The target is a phospholipase D from Pseudomonadota, an enzyme of a family that cleaves phosphodiester bonds; the sequence may cover just one domain. The binding site lies mainly on helices, with neighboring loops at its edges.

Target sequence: MLKAICTARHSVHLSAYSFTSPAIVQALIDAHRRSVDVAVVADRKSNLVEDRSGKGRIALDLLSGAGVGVRTIDVYPIHHDKFMVIDGESVETGSFNFTTSAARYNSENAVVMWHVPMVAQAYQQHWQSRFNQGRPWSGQASN

The binder is a nanobody of 112 residues, with three variable loops, CDR1 to CDR3, on a framework.

Starting sequence: EVQLVESGGGLVQAGGSLRLSCVASGIDVEKSILAWYRQPPGNERDWVATILQEVTTYADSVKGRFTVSRDNAKNTLYLQMNSLEPEDTATYYCWDFNNDIWGQGTLVTVSS

The two are predicted to dock like this:
């Protein structure tokens, strides 16, 4: 996960269900500061409604505040995507939510497909469709 | 081992100011996502402010009155609280988002 983001030179397009990992947030902001096109679409309900810890909201707020393109999507019962497209040519996907629990405690798997443009283009099209249906997230809502 | 120690709480009159400190060990505040939360008496913990490097975010109820900052040389997070109101009375906690570690809290009481 982190290695893929660190290698990005042009774009990181991320589609998430639960999104609370501080390491992923920091890596995405660092990529943005390198002038990489960073954009995220995340499930609205899981991160802003069901997450009682507030970590999902904080994560999205930090990304938006740093200038990363952030949207939330609520047009599906669950937006259960867990992938990223790197530079339009590489993909990481798997069972992982972008959370500390997924990385440390859960039984999870992931695959990284490096430099596979045909696969990456299919994932990019899916990502773009979901991002286009998302609502921009531009700041902290009232508690 | 990560530890966070808050200080600077106390009793203050409405309209007054306080500066809270959170001294960290076991982490580097420069590279960490850090937040302030508060727990009013008899209520749940509410988010107040977050900082990562140059990015700061605030709850609507404290915007324009509270400022989060850090001193990297002292490995310390600050919360400057101005124009305090009785509704700001709470135990204030420093939180390390990266490791999910809380401090012990410091009590702020704002009298009318």
């Amino acid at each position: 996960m982190l290695k893929a983001i660190c290698t990005a030179r042009h774009s990181v397009h991320l589609s998430a269900y639960s999104f609370t990992s501080p390491a992923i947030v920091q890596a995405l902001i660092d990529a943005h500061r390198r002038s990489v096109d960073v954009a995220v679409v995340a499930d609205r309900k899981s991160n802003l409604v069901e997450d009682r810890s507030g970590k999902g909201r904080i994560a999205l707020d930090l990304l938006s505040g740093a200038g990363v393109g952030v949207r939330t999507i609520d047009v599906y019962p669950i937006h259960h995507d867990k992938f990223m497209v790197i530079d339009g040519e590489s993909v990481e996907t798997g069972s992982f939510n972008f959370t500390t629990s997924a990385a440390r405690y859960n039984s999870e798997n992931a695959v990284v497909m490096w430099h596979v443009p045909m696969v990456a283009q299919a994932y990019q099209q899916h990502w773009q469709s979901r991002f286009n249906q998302g609502r921009p997230w531009s700041g902290q809502a009232s508690n | 081992e990560v530890q966070l120690v808050e200080s600077g709480g106390g009793l203050v009159q409405a309209g007054g100011s306080l500066r809270l400190s959170c001294v960290a060990s076991g982490i580097d505040v420069e590279k960490s996502i850090l937040a302030w939360y508060r727990q009013p008496p008899g209520n749940e913990r509410d988010w107040v402010a977050t900082i990562l490097q140059e990015v700061t975010t605030y709850a609507d109820s404290v915007k324009g009155r509270f400022t989060v900052s850090r001193d990297n040389a002292k490995n310390t997070l600050y919360l400057q609280m101005n124009s305090l109101e009785p509704e700001d009375t709470a135990t204030y906690y420093c939180w390390d988002f990266n490791n999910d570690i809380w401090g012990q809290g410091t009590l702020v009481t704002v009298s009318s």

Numbering is sequential along each chain and follows no antibody scheme. Changed residues always belong to the binder, and the partners they touch belong to the target. All structures and binding outcomes here are computed, and none has been measured.

Variant 1 changes Ile33 to Phe in CDR1 and Leu52 to Tyr in CDR2. Both original residues touch the target's Leu62, with Ile33 also reaching Pro22 and Leu52 reaching Gln26. Relative to the starting design, predicted binding deteriorates. The binder can no longer be placed reliably, perhaps because the aromatic rings are too bulky for this part of the helical surface.

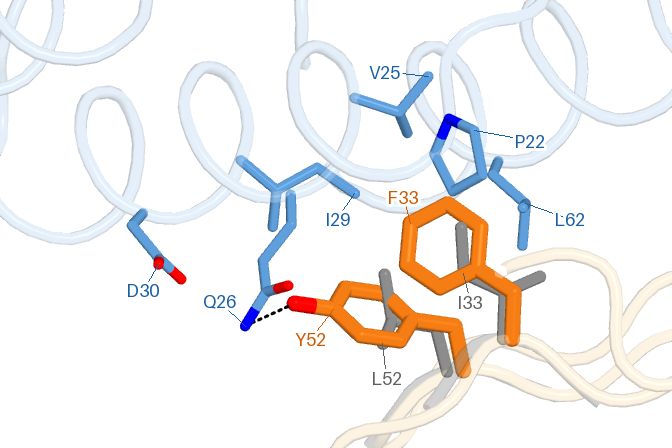
Ile33 to Phe and Leu52 to Tyr near target Pro22, Gln26 and Leu62, with old side chains gray, new ones orange and target residues blue. Each close-up shows one of several predicted models, with close polar atoms joined by dashes; the text counts only contacts that most of the models share.

Variant 2 takes the same pair of residues beside target Leu62 and changes Ile33 to Ser and Leu52 to Ile. Predicted engagement of the target falls far below that of the starting design, and the pose is again uncertain. Serine gives up nonpolar surface, while isoleucine branches closer to the backbone than leucine; either could spoil the fit.

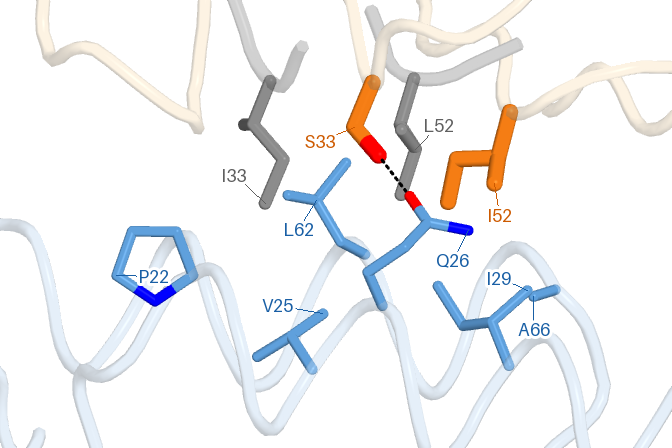
Ile33 to Ser and Leu52 to Ile near target Pro22, Val25, Gln26 and Leu62.

Variant 3 changes Ser32 to Asn in CDR1, and Gln53 to Tyr and Thr57 to Arg in CDR2. Ser32 has no consistent partner, Gln53 hydrogen-bonds to target Arg33, and Thr57 touches Asp61. The expected effect on affinity is beneficial, and this becomes the best design so far. Asn32 only grazes Gln26, but Tyr53 lies against Ile29 and Arg33 and hydrogen-bonds to Asp30. The binder's Arg57 keeps the Asp61 contact and adds a hydrogen bond to its backbone. The extra reach of both side chains plausibly helps, although the credit cannot be divided.

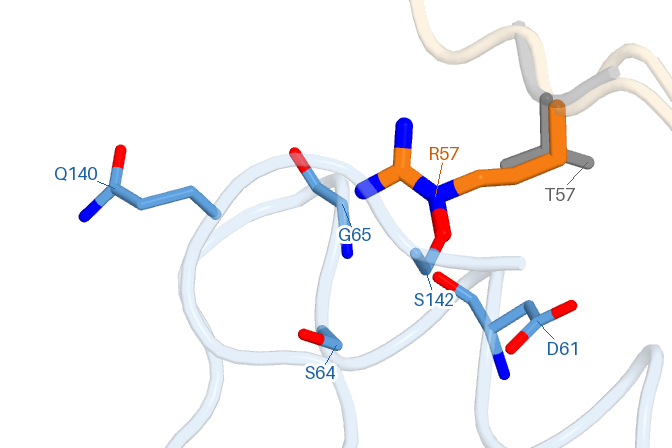
Thr57 to Arg near target Asp61, Ser64 and Gly65.

Variant 4 changes only Phe97 to Leu in CDR3, where the ring touches target Pro22, Lys55 and Ile58. Modelled binding improves on the best design so far, and Leu97 is carried forward. Leucine keeps Pro22 and Ile58 but lets go of Lys55. Since contact is lost, the gain may come from an easier fit against the two nonpolar partners.

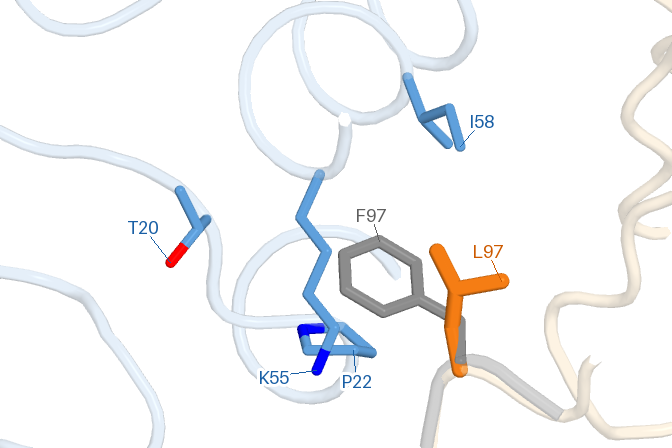
Phe97 to Leu near target Pro22, Lys55 and Ile58.

Variant 5 changes Ile33 to Phe alone. By now the isoleucine rests against target Pro22, Val25, Gln26 and Leu62. Predicted engagement is greatly reduced, and no dependable pose emerges. A ring at this position is therefore enough to disrupt the model, probably because the space between these residues suits a compact aliphatic side chain.

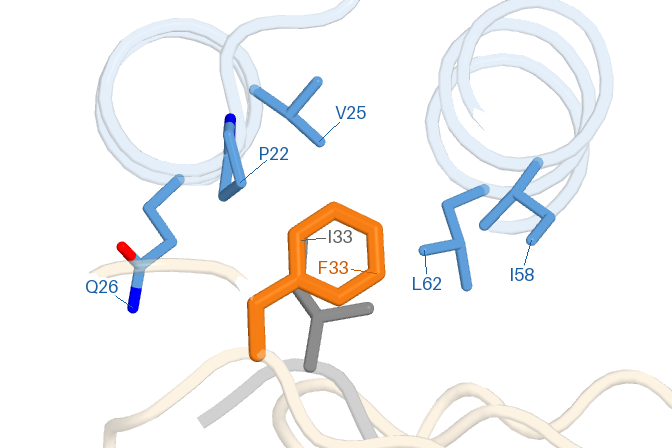
Ile33 to Phe near target Pro22, Val25, Gln26 and Leu62.

Variant 6 changes Leu52 to Gly, Thr56 to Ile and Arg57 to Lys, all in CDR2. Leu52 touches target Gln26 and Leu62, Thr56 has no regular partner, and Arg57 hydrogen-bonds to the Asp61 backbone. The effect on affinity is predicted to be detrimental. Gly52 hardly reaches Leu62, Ile56 finds no partner, and Lys57 touches Asp61 without the hydrogen bond. The binder's Tyr53 also gains contact with Val25 and Gln26 but loses its bond to Asp30, suggesting that the loop resettles once the leucine side chain is gone.

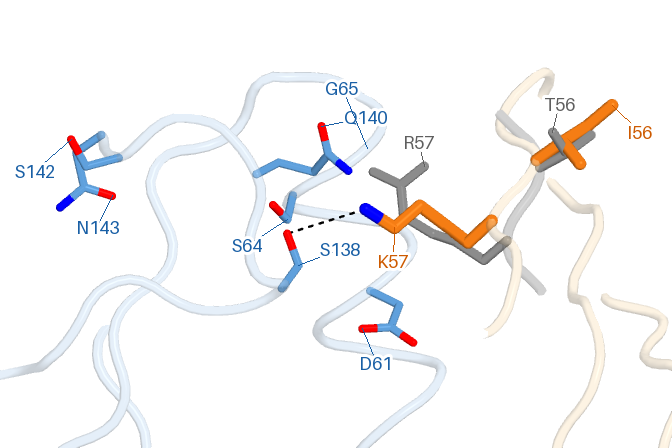
Arg57 to Lys and Thr56 to Ile near target Asp61, Ser64 and Ser142.

Variant 7 changes Tyr53 to Trp, Thr56 to Lys and Leu97 to Met. Tyr53 engages target Ile29, Asp30 and Arg33, Thr56 is free, and Leu97 touches Pro22 and Ile58. Modelled binding stays about level with the best design so far, and the changes are not kept. Trp53 adds Gln26 but lacks the hydrogen bond to Asp30, Met97 adds Lys55, and Lys56 has no lasting contact. Preserving aromatic character at 53 and nonpolar character at 97 may be sufficient, though gains and losses could also cancel.

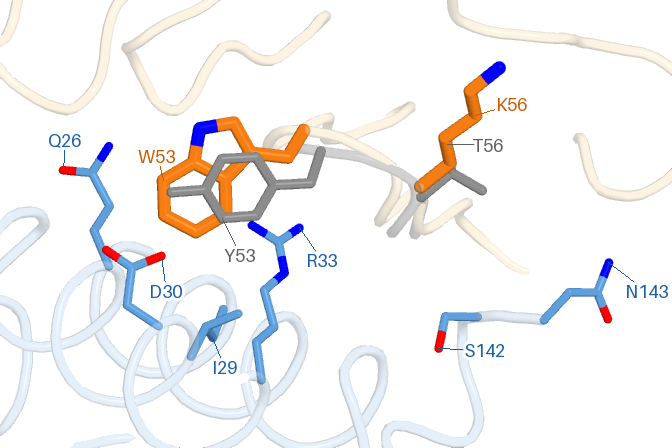
Tyr53 to Trp and Thr56 to Lys, with target Gln26, Ile29, Asp30 and Arg33.

Variant 8 changes Ala59 to Arg in CDR2, and Leu97 to Arg and Asn98 to Leu in CDR3. Ala59 has no stable partner, Leu97 covers target Pro22 and Ile58, and Asn98 hydrogen-bonds to Gln26. Predicted engagement drops sharply, and the binder's placement becomes unreliable. A charge against a nonpolar patch and the removal of a hydrogen-bonding amide are both plausible causes.

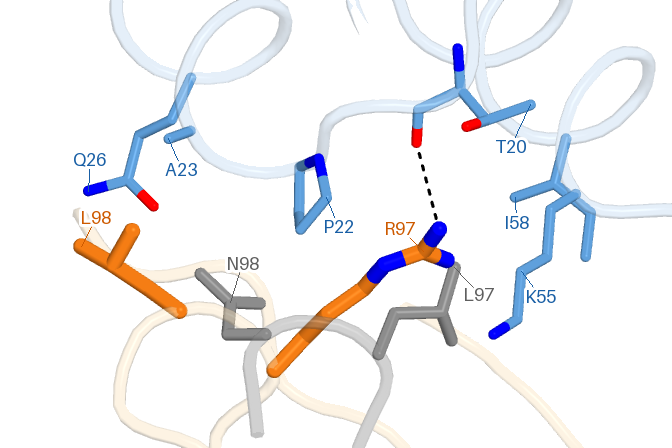
Leu97 to Arg and Asn98 to Leu near target Pro22, Gln26, Lys55 and Ile58.

Variant 9 changes Thr56 to Ser, Arg57 to Gln and Tyr58 to Ser. Thr56 is free, Arg57 bonds to the backbone of target Asp61, and Tyr58 touches Asn143. Affinity is expected to suffer. Gln57 touches Asp61 without the hydrogen bond, and neither serine holds a partner. The same bond disappears in variant 6, which hints that arginine is useful here, although neither variant tests it alone.

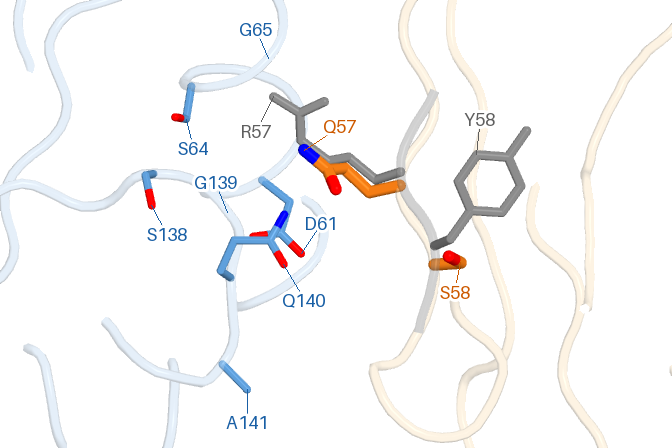
Arg57 to Gln and Tyr58 to Ser near target Asp61, Gln140 and Ala141.

Variant 10 changes Val55 to Ile in CDR2 and Trp95 to Tyr in CDR3. Val55 touches target Leu62, Gly65 and Ala66, while Trp95 lies against target Lys55. Predicted binding improves, and both changes enter the best design so far. Ile55 keeps valine's partners and may fill the space beside them more fully. Tyr95 retains the lysine contact and adds a hydrogen bond to it. Elsewhere, the binder's Asp60 forms a salt bridge with the target's Arg57, so several things could contribute.

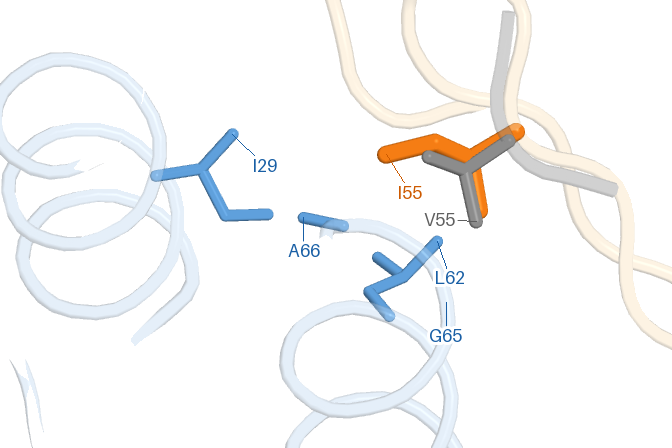
Val55 to Ile near target Ile29, Leu62, Gly65 and Ala66.

Variant 11 changes Ile33 to Tyr, Tyr53 to Val and Asn98 to Val. Ile33 sits against target Pro22, Val25 and Leu62, while Tyr53 and Asn98 hydrogen-bond to Asp30 and Gln26, respectively. Modelled engagement falls far short of the best design so far, with no trustworthy pose. The ring at 33 is a likely cause, given variant 5, but the valines also remove hydrogen-bonding groups.

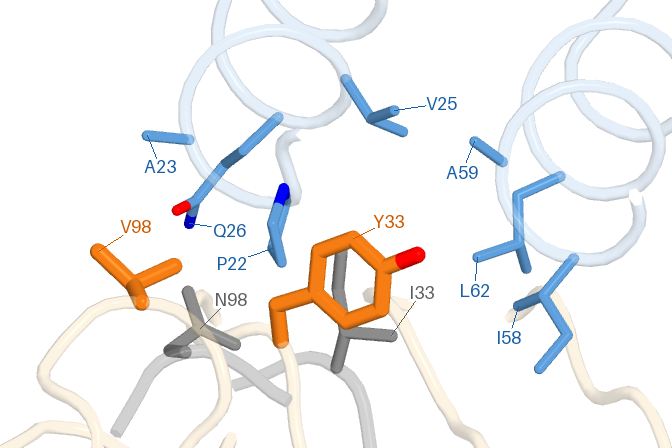
Ile33 to Tyr and Asn98 to Val near target Pro22, Val25, Gln26 and Leu62.

Variant 12 changes Thr50 to Ile in CDR2, along with Ile55 to Val and Tyr95 to Val. Thr50 touches target Ile58 and Leu62, Ile55 covers Leu62, Gly65 and Ala66, and Tyr95 bonds to Lys55. The predicted effect on affinity is strongly detrimental, and the pose is unresolved. The binder docks with Val55 in earlier designs, so crowding at 50 or loss of the ring at 95 is the likelier explanation.

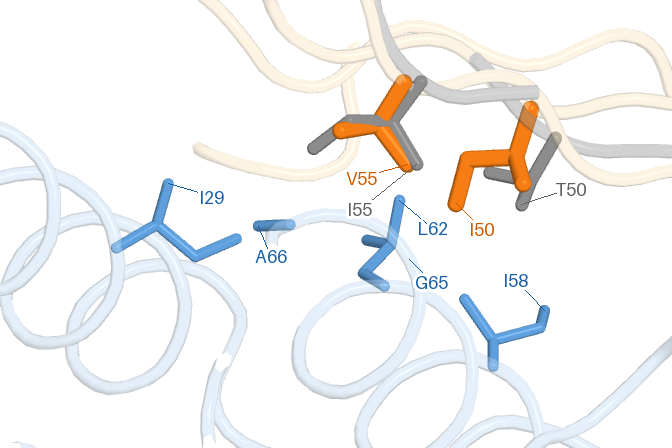
Ile55 to Val and Thr50 to Ile near target Ile58, Leu62 and Ala66.

Variant 13 changes Leu34 to Val, at a CDR1 position with no consistent target contact. Predicted binding is essentially unchanged, and Leu34 is retained. Valine makes no regular contact either, so the position probably has little direct role in recognition.

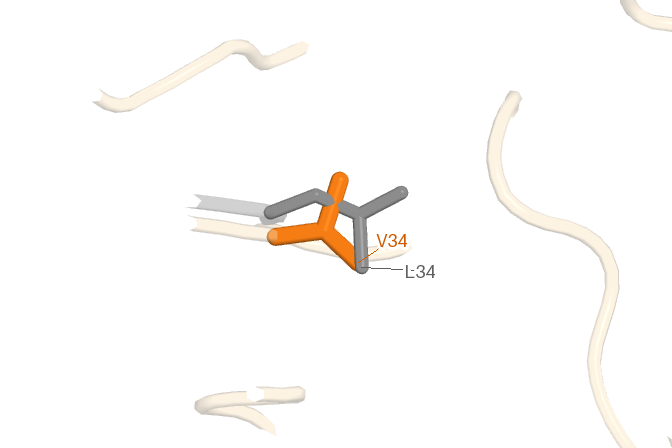
Leu34 to Val, with no target residue near enough to be drawn.

Variant 14 changes Thr50 to Ile, Glu54 to Asp and Ile55 to Trp. Thr50 and Ile55 both touch target Leu62, and Glu54 forms a salt bridge with Arg33. Computed engagement is much reduced, and the binder has no convincing placement. Tryptophan may be too large for the surface at Gly65 and Ala66, and aspartate too short to reach Arg33. Ile50, shared with variant 12, is also suspect.

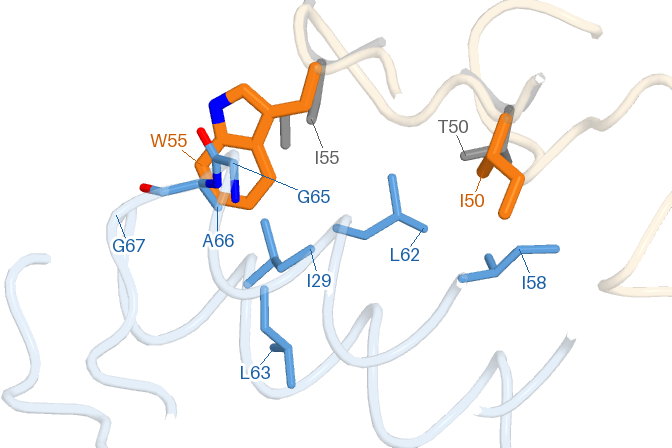
Ile55 to Trp and Thr50 to Ile, laid onto the earlier design's pose near target Ile58, Leu62, Gly65 and Ala66.

Variant 15 changes Tyr53 to Trp and Leu97 to Arg. Tyr53 engages target Ile29, Asp30 and Arg33, and Leu97 touches Pro22 and Ile58. A large loss of affinity is expected. Trp53 gains Gln26 but loses Asp30. Arg97 leaves Ile58 and hydrogen-bonds to the backbones of Thr20 and Lys55, while the binder's framework Tyr37 loses its hold on Ser53 and Ile58. Since Trp53 is tolerated in variant 7, the arginine is the likelier cause: its new bonds apparently cannot replace the nonpolar contact.

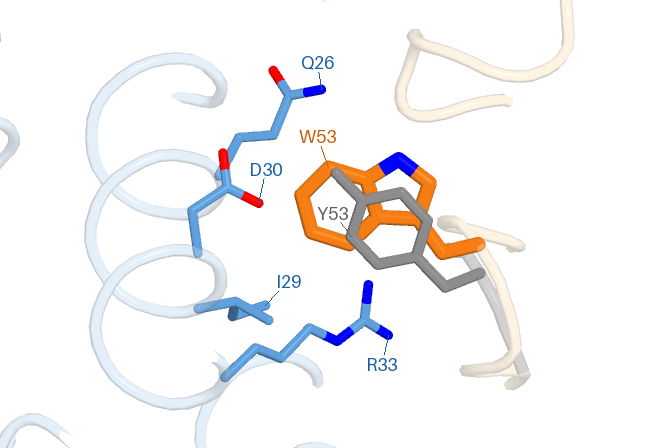
Tyr53 to Trp near target Gln26, Ile29, Asp30 and Arg33.

Variant 16 changes Tyr53 to Glu and Ile55 to Thr. The tyrosine lies along target Ile29 and Arg33 and bonds to Asp30, and the isoleucine covers Leu62, Gly65 and Ala66. Predicted binding deteriorates severely. Glu53 forms a salt bridge with Arg33 but loses Ile29 and Asp30, and Thr55 keeps only Leu62. The binder's Asp60 also loses its bridge to target Arg57. An exposed charge pair is probably poor compensation for so much lost packing.

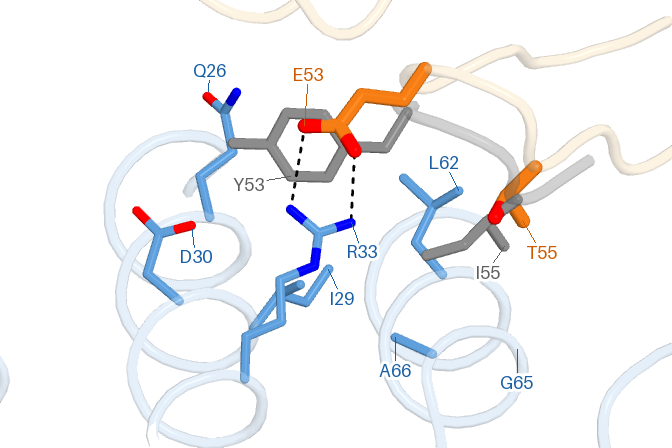
Ile55 to Thr and Tyr53 to Glu near target Ile29, Asp30, Arg33 and Leu62.

Variant 17 changes only Ile55 to Val, beside target Leu62, Gly65 and Ala66. Modelled engagement is reduced relative to the best design so far. Valine touches the same residues, so the identity of the partners does not explain the result. Isoleucine's extra carbon probably makes the fit closer, which supports a role for it in variant 10.

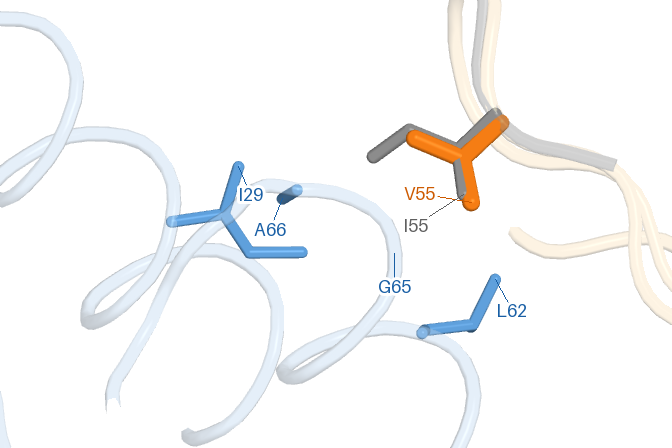
Ile55 to Val near target Ile29, Leu62, Gly65 and Ala66.

The best design overall is variant 10, which differs from the start by Asn32, Tyr53, Ile55, Arg57, Tyr95 and Leu97. It is predicted to bind far better than the starting design, and its interface is modelled with confidence.

Final sequence: EVQLVESGGGLVQAGGSLRLSCVASGIDVEKNILAWYRQPPGNERDWVATILYEITRYADSVKGRFTVSRDNAKNTLYLQMNSLEPEDTATYYCYDLNNDIWGQGTLVTVSS

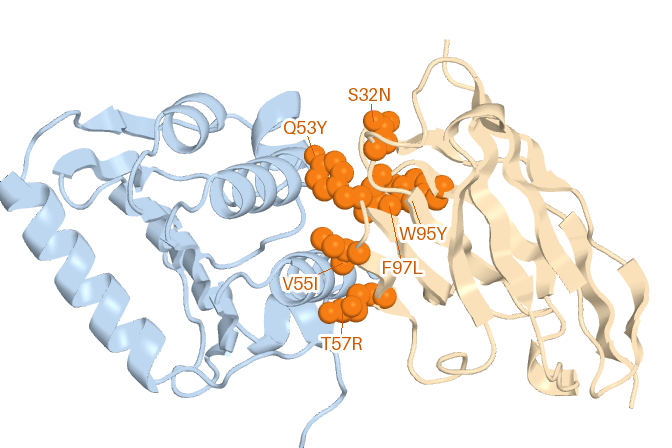
The final complex, with the target pale blue, the binder pale orange and side chains that differ from the start as orange spheres.

Against this target, the predictions favor closely fitted side chains over the nonpolar surface around Pro22, Ile58 and Leu62. On the binder, that means isoleucine at 33 and 55 and leucine rather than phenylalanine at 97, with Thr50 and Leu52 left in place. An aromatic residue at 53 suits the target's Ile29 and Arg33. Around this core, the favored design pairs binder Glu54 with target Arg33, Arg57 with Asp61, Asp60 with Arg57, Tyr95 with Lys55 and Asn98 with Gln26, although none of these pairings is tested alone.

The predictions argue against rings at 33 and a smaller side chain at 55. From combined changes only, they also discourage arginine at 97, isoleucine at 50, and giving up nonpolar contact to gain a hydrogen bond or salt bridge.